Designing a minibinder against GldH

The target was GldH, a gliding motility lipoprotein from Bacteroidota. Its binding site consisted mostly of loops, with a few residues from adjoining strands.

Target sequence: MKQLGLLVFTALLVLGCDMNAGNAVYKEYTDIEDGKWYIKNAPTFTFTIEDASIPYNIYYNLRNSLSYGYYNLYLTRYLRDSSGKEIESRLDELLLMDPKTGKPNGDGLGDLFDHKFLMKRDYRFPKPGKYTIQLKQYMRQDPLLNIQSVGITVEKATPAN

Starting minibinder, 91 residues: SKEEELKEAKEELKELKEEYKELQSEAYKYNMETGGKDKELVEEMKLLMRMFAAFVKEFQKSIKNGDANPLLAMLLKMLLEMMRKKLAEAQ

Backbone model:
Amino acid sequence: MKQLGLLVFTALLVLGCDMNAGNAVYKEYTDIEDGKWYIKNAPTFTFTIEDASIPYNIYYNLRNSLSYGYYNLYLTRYLRDSSGKEIESRLDELLLMDPKTGKPNGDGLGDLFDHKFLMKRDYRFPKPGKYTIQLKQYMRQDPLLNIQSVGITVEKATPAN
Amino acid sequence: SKEEELKEAKEELKELKEEYKELQSEAYKYNMETGGKDKELVEEMKLLMRMFAAFVKEFQKSIKNGDANPLLAMLLKMLLEMMRKKLAEAQ
Repeated sequence: MKQLGLLVFTALLVLGCDMNAGNAVYKEYTDIEDGKWYIKNAPTFTFTIEDASIPYNIYYNLRNSLSYGYYNLYLTRYLRDSSGKEIESRLDELLLMDPKTGKPNGDGLGDLFDHKFLMKRDYRFPKPGKYTIQLKQYMRQDPLLNIQSVGITVEKATPAN
Repeated sequence: SKEEELKEAKEELKELKEEYKELQSEAYKYNMETGGKDKELVEEMKLLMRMFAAFVKEFQKSIKNGDANPLLAMLLKMLLEMMRKKLAEAQ
């Protein structure tokens, strides 16, 4: 029984990695405690780029509650290399809901909405190694309420067609 | 036939989810436009939405097991009517 469980687990890991990680390099979320995102709380995501000769797509991941009070979310992002040197910082506006129609820009069947926003398309990292992306909310509310989690997805940019 | 019943159940679930998404949008927009003043409506909608999501999951399991449980479809429809009624009363 132990050996059968190990074999099944190993097979699922191999299949899952190939199927899930066709392009994916990194996908992580950080929960925002009680949905209260203080300005001083700057989640940091660390990932490794093994092949800097190919381009990558980088996304924000976000989960908000129905109770979130705004159409948008302003974020500042900081991209740093392994030495801590800032490569880029930028303020982005993410539209969580279409302001004309009221349609949420996210998915979800419950009272929580999951979003995936393009941050960088076809980005080429300067060299292999570890990188960090740090996120800070910039909504002028401290804390910002009803943001449940934030995250980063890094995928290999595969030629589509 | 049983295969046809499962196909009809899948189509019914798809339609129920589409209607639900419209009600989600209305609730979200209502909360934004009222500045969160109608806390009671928002909390009721959140509960109905959680229940809807849970019953969709159970209905999907039922369909996968080859047994499209008509009680679950009825409960989903009832939840949609409750959501629709609550939003209409708020407007």

The binder's first two helices faced target segments Ser65 to Tyr71 and Gly108 to Phe113, along with Met97 and Pro104. Each variant was made from the baseline, meaning the best design up to that point. All structures and outcomes were computed predictions, judged at the interface, and none was measured.

1. Binder lysine 46, in helix 2, was changed to methionine. The lysine had touched target Leu66 and Asp111 and hydrogen-bonded to Ser67. Predicted binding was weaker. Methionine kept the packing but could not make the bond, which may have mattered in this setting.

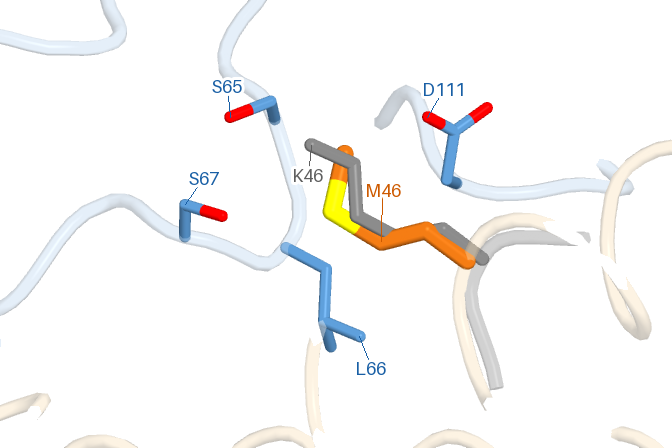
Lysine 46 to methionine, with the old side chain in gray, the new in orange, and target Ser65, Leu66, Ser67 and Asp111 in blue. In every panel, a dashed line is a polar contact in that particular model; the text follows the consensus of the predictions, so the two can differ.

2. Binder methionine 32, lying in helix 1 against target Gly69, Tyr70 and Met97, was changed to valine. The variant came out ahead in the prediction and became the baseline. Valine still reached Tyr70 and Met97, so a compact, less flexible side chain may have suited this surface.

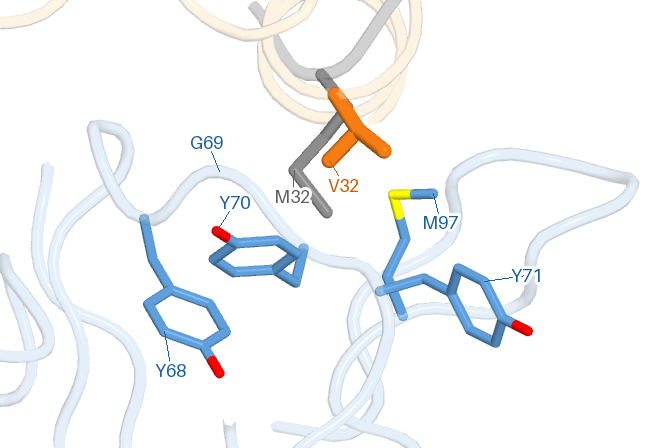
Methionine 32 to valine, beside target Gly69, Tyr70, Tyr71 and Met97.

3. Binder glutamine 24, in helix 1, was changed to lysine. It had hydrogen-bonded to the target backbone at Gly108 and Gly110 and rested on Phe113. Predicted affinity was higher, and the substitution was kept. Lysine preserved those contacts and added a bond to the Leu112 backbone, probably because its charged tip suited the loop's carbonyl oxygens.

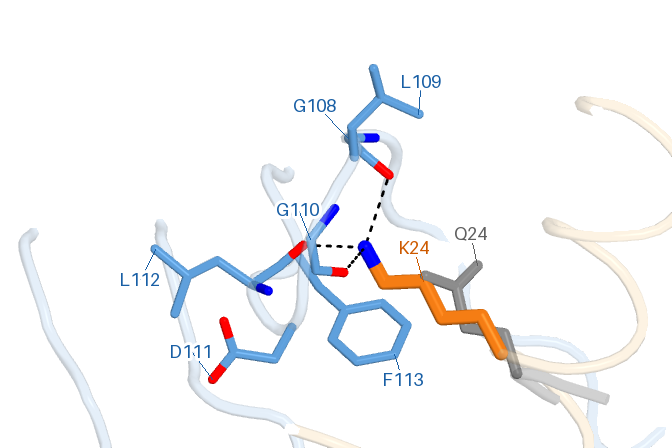
Glutamine 24 to lysine, with target Gly108 through Phe113.

4. Binder valine 42, in helix 2 against target Leu66 and Ser67, was changed to asparagine. The variant was predicted to bind far more weakly. Asparagine bonded to Ser67 but left Leu66, while binder Asn31 lost its bonds to the target backbone at Ser67 and Tyr68. A polar group here may have both sacrificed hydrophobic packing and disturbed Asn31.

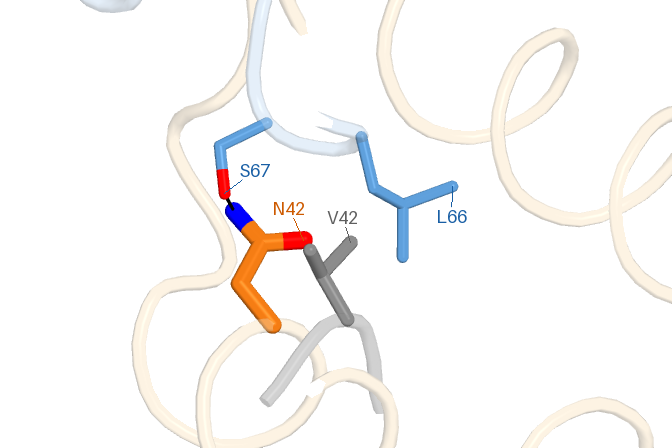
Valine 42 to asparagine, beside target Leu66 and Ser67.

5. Binder alanine 27 was changed to glutamate, and glutamate 43 to glutamine. The alanine, in helix 1, had sat against target Leu66, while the glutamate, in helix 2, only grazed Ser67. Predicted binding was far weaker, and the binder could not be placed reliably. A charge beside hydrophobic Leu66 was a plausible cause, but neither substitution was tested alone.

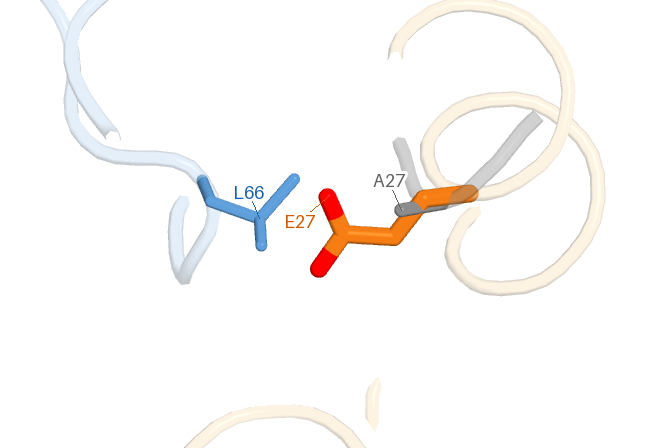
Alanine 27 to glutamate near target Leu66, with the variant laid onto the earlier design's pose.

6. In helix 1, binder tyrosine 28 was changed to glutamine and asparagine 31 to isoleucine. The tyrosine had contacted target Leu96, Met97 and Phe113 and bonded to the Tyr70 backbone; the asparagine had bonded to the backbone from Leu66 to Tyr68. The pair came out far behind in the prediction. No dependable pose emerged, perhaps because the ring and the backbone bonds were removed together.

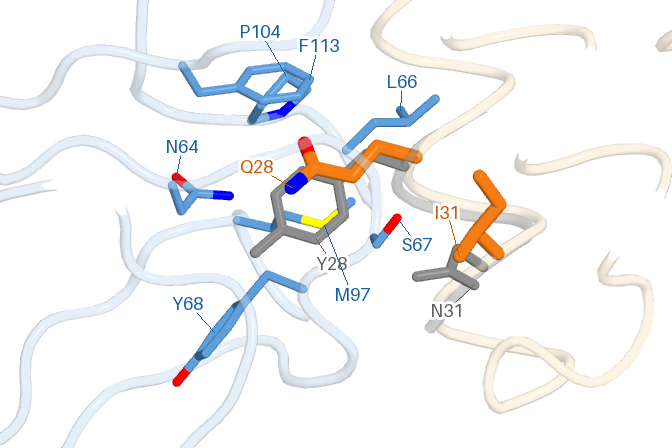
Tyrosine 28 to glutamine and asparagine 31 to isoleucine, with target Leu66, Ser67, Tyr68, Met97 and Phe113.

7. Binder alanine 27 was changed to valine, and valine 42 to methionine. Both had touched target Leu66, and the old valine also met Ser67. This variant was predicted to bind more tightly and became the baseline. Both new residues contacted Leu66 and may have enclosed it more fully, though their contributions could not be separated.

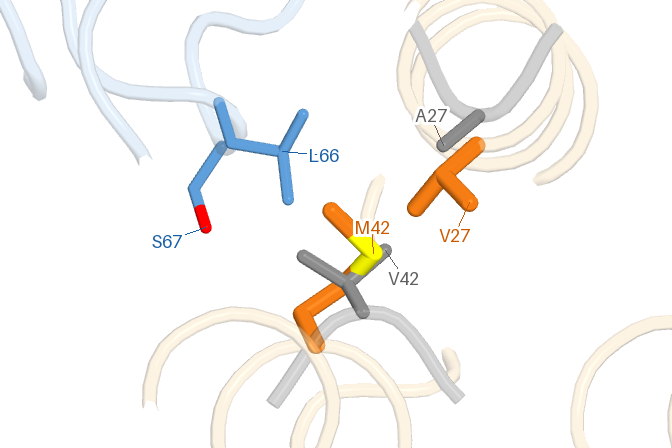
Alanine 27 to valine and valine 42 to methionine, beside target Leu66 and Ser67.

8. Binder lysine 24 was changed back to glutamine. The lysine had bonded to the target backbone at Gly108, Gly110 and Leu112 and touched Asp111 and Phe113. Predicted affinity was lower. The Leu112 bond and Asp111 contact disappeared, supporting the interpretation of variant 3.

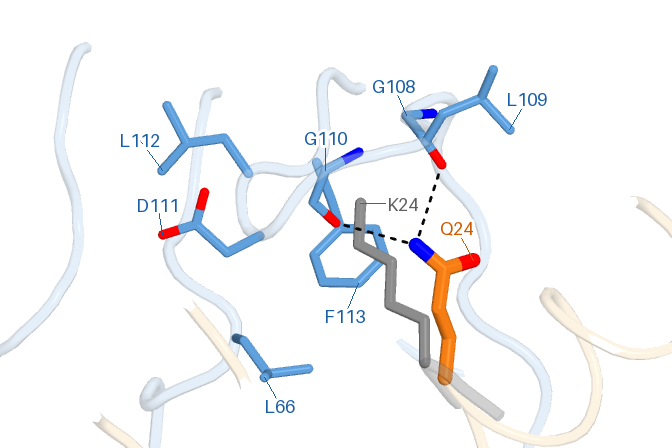
Lysine 24 to glutamine, with target Leu66 and Gly108 through Phe113.

9. Binder lysine 29, in helix 1 against target Met97, was changed to arginine. Predicted binding was about the same, so the baseline stood. Arginine kept that contact and bonded to the target's Gly102 backbone, apparently to little benefit.

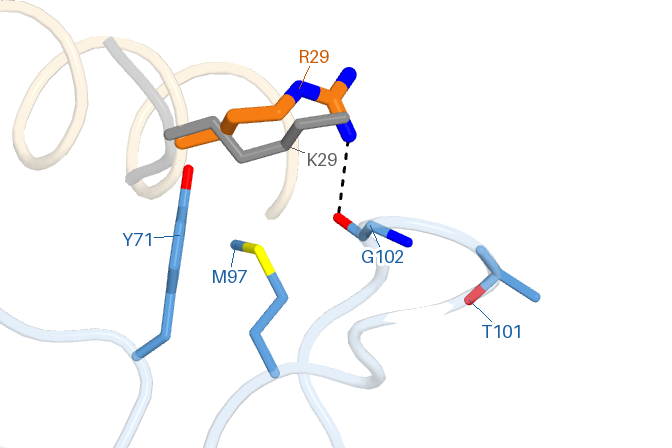
Lysine 29 to arginine, near target Tyr71, Met97, Thr101 and Gly102.

10. Binder tyrosine 28 was changed to glutamine, and lysine 46 to threonine. The tyrosine had engaged target Tyr71, Met97, Phe113 and the Tyr70 backbone; the lysine had bonded to Ser65 and Ser67 and touched Asp111. The variant came out behind in the prediction. Glutamine retained only Met97 and Phe113, and threonine only Asp111, so lost hydrogen bonds and ring packing were likely causes.

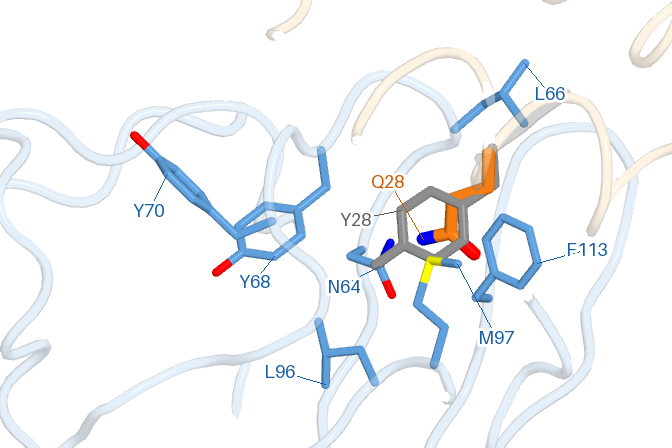
Tyrosine 28 to glutamine, among target Tyr70, Leu96, Met97 and Phe113.

11. Binder lysine 29, still against target Met97, was changed to glutamine. Predicted affinity was essentially unchanged, and lysine was retained. Glutamine also reached Met97, suggesting that this position did not need a charge.

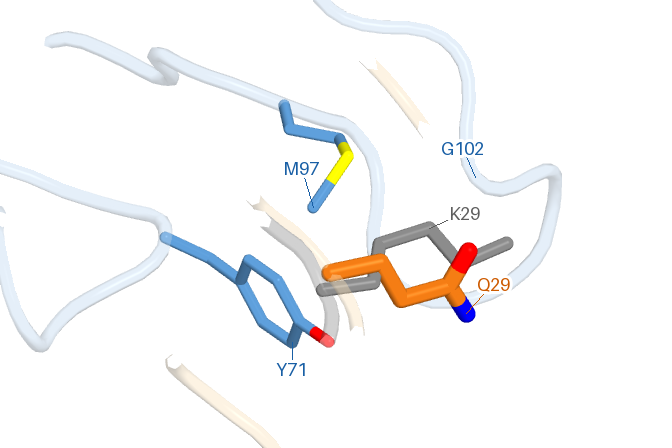
Lysine 29 to glutamine, near target Tyr71, Met97 and Gly102.

12. Binder valine 32 was returned to methionine, and methionine 42 to valine. The former had touched target Gly69, Tyr70 and Tyr71, the latter Leu66. Predicted binding was much weaker. Met32 traded Gly69 for Met97, Val42 only brushed Leu66 and Ser67, and binder Asn31 lost its bond to target Tyr68. Variant 2 suggested that position 32 explained some of the loss, and looser packing at 42 may have added to it.

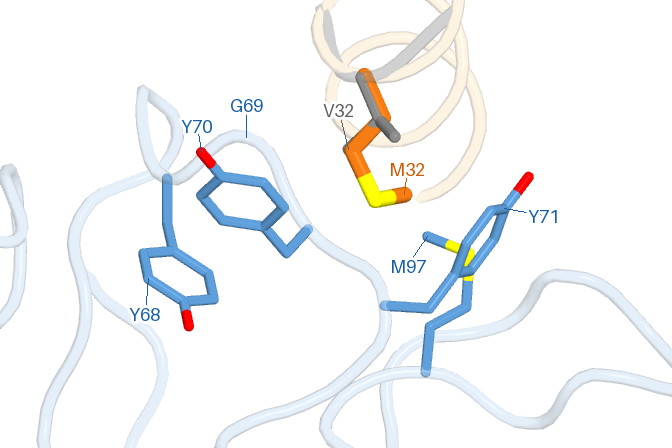
Valine 32 to methionine, beside target Gly69, Tyr70, Tyr71 and Met97.

13. Binder tyrosine 28 alone was changed to glutamine. It had bonded to the target's Tyr70 backbone and lain against Tyr71, Met97 and Phe113. Predicted affinity was far lower. The Tyr70 and Tyr71 contacts vanished, as did the bond from binder Glu33 to Tyr71, suggesting that the ring anchored this loop. The contacts did not explain why the loss was smaller in variant 10, which also carried Thr46.

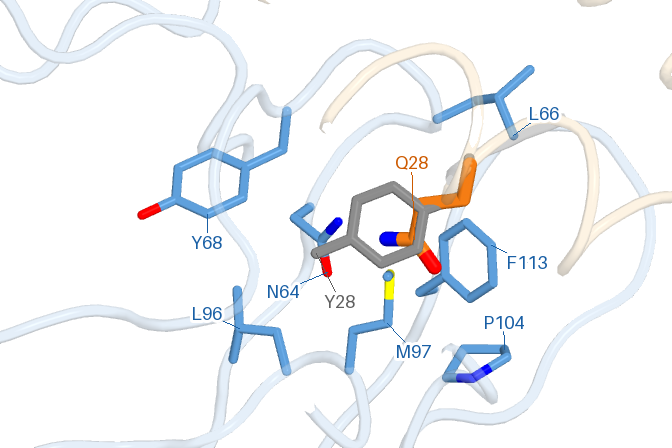
Tyrosine 28 to glutamine, among target Tyr68, Leu96, Met97 and Phe113.

14. Binder valine 27, against target Leu66, was changed to phenylalanine. This came out far behind in the prediction. The ring still met Leu66, but binder Tyr28 exchanged target Tyr71 for Tyr68 and Leu96, hinting that the bulk distorted the neighboring fit.

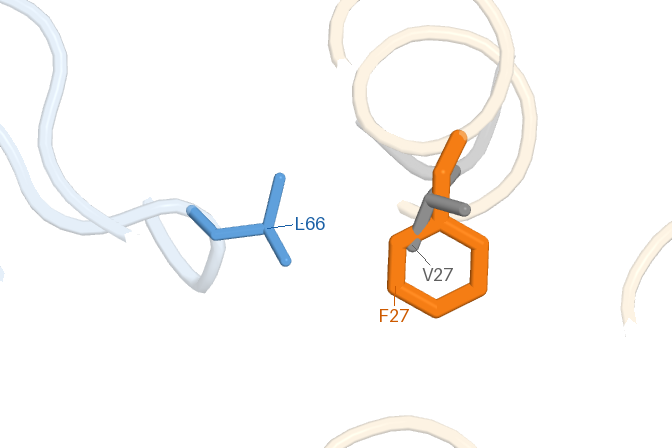
Valine 27 to phenylalanine, beside target Leu66.

15. Binder asparagine 31, which touched target Ser67 and bonded to the Ser67 and Tyr68 backbone, was changed to phenylalanine. The variant was predicted to bind much more weakly. Phenylalanine leaned on target Leu66 instead, and that packing apparently could not replace the amide's hydrogen bonds.

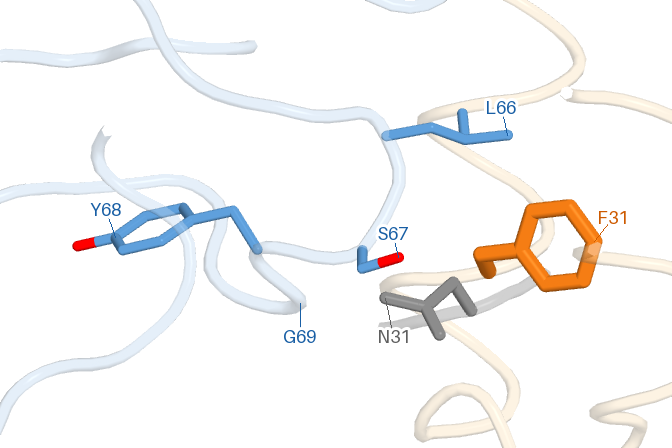
Asparagine 31 to phenylalanine, with target Leu66 through Gly69.

16. Binder asparagine 31 was changed to leucine, and arginine 50, in helix 2, to lysine. The asparagine had held the target backbone at Ser67 and Tyr68, and the arginine had formed a salt bridge with Asp111. Predicted binding was far weaker. Leucine touched only Leu66, and lysine scarcely reached Gly110 and Asp111. Either loss of polar contact could have been responsible.

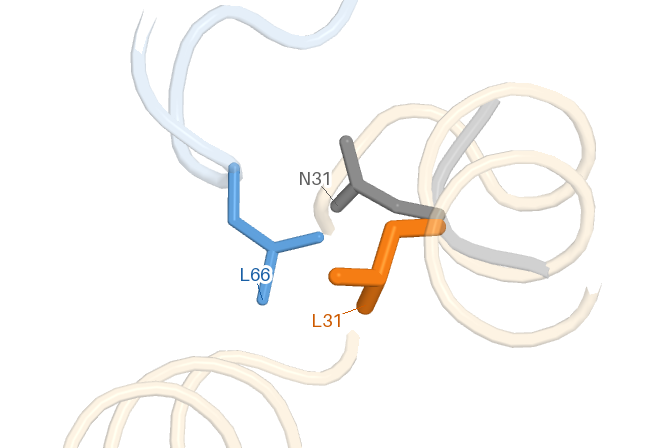
Asparagine 31 to leucine near target Leu66, with the old binder laid onto the new pose.

17. Binder alanine 53, in helix 2 against target Leu109, was changed to leucine. Predicted affinity was lower. Leucine touched both Leu109 and Gly110, but binder Tyr28 lost target Tyr71, so the larger side chain may have shifted how the binder sat.

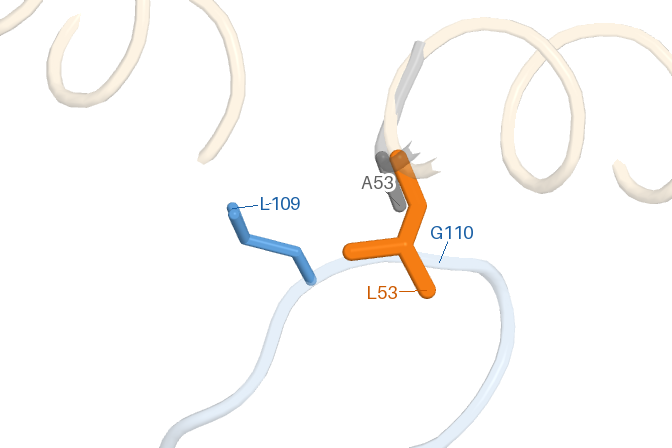
Alanine 53 to leucine, beside target Leu109 and Gly110.

The best design was variant 7, which came out far ahead of the start in the prediction and had a confidently modelled interface. It carried glutamine 24 to lysine, alanine 27 to valine, methionine 32 to valine and valine 42 to methionine.

Final sequence: SKEEELKEAKEELKELKEEYKELKSEVYKYNVETGGKDKELMEEMKLLMRMFAAFVKEFQKSIKNGDANPLLAMLLKMLLEMMRKKLAEAQ

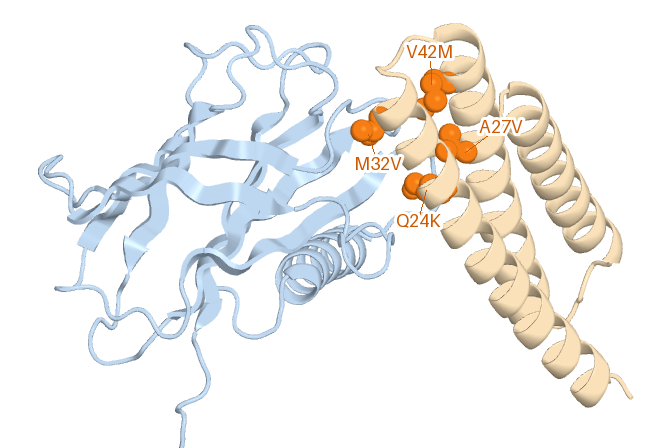
The final complex, with the target in pale blue, the binder in pale orange and the side chains that differ from the start as orange spheres.

The predictions favored a binder that hydrogen-bonded to the backbone of the target's loops: Lys24 to Gly108, Gly110 and Leu112, Asn31 to Ser67 and Tyr68, and Tyr28 to Tyr70, with its ring against Tyr71, Met97 and Phe113. They also favored well-sized hydrophobic residues on the binder, namely compact Val32 and the pair of Val27 and Met42 around target Leu66. Binder position 46 preferred lysine to methionine, and position 29 accepted lysine, arginine or glutamine. Binder Arg50 kept its salt bridge to target Asp111, though its value was never isolated. The predictions argued against extra bulk as phenylalanine at 27 or leucine at 53, hydrophobic replacements at 31, glutamine at 28 and asparagine at 42.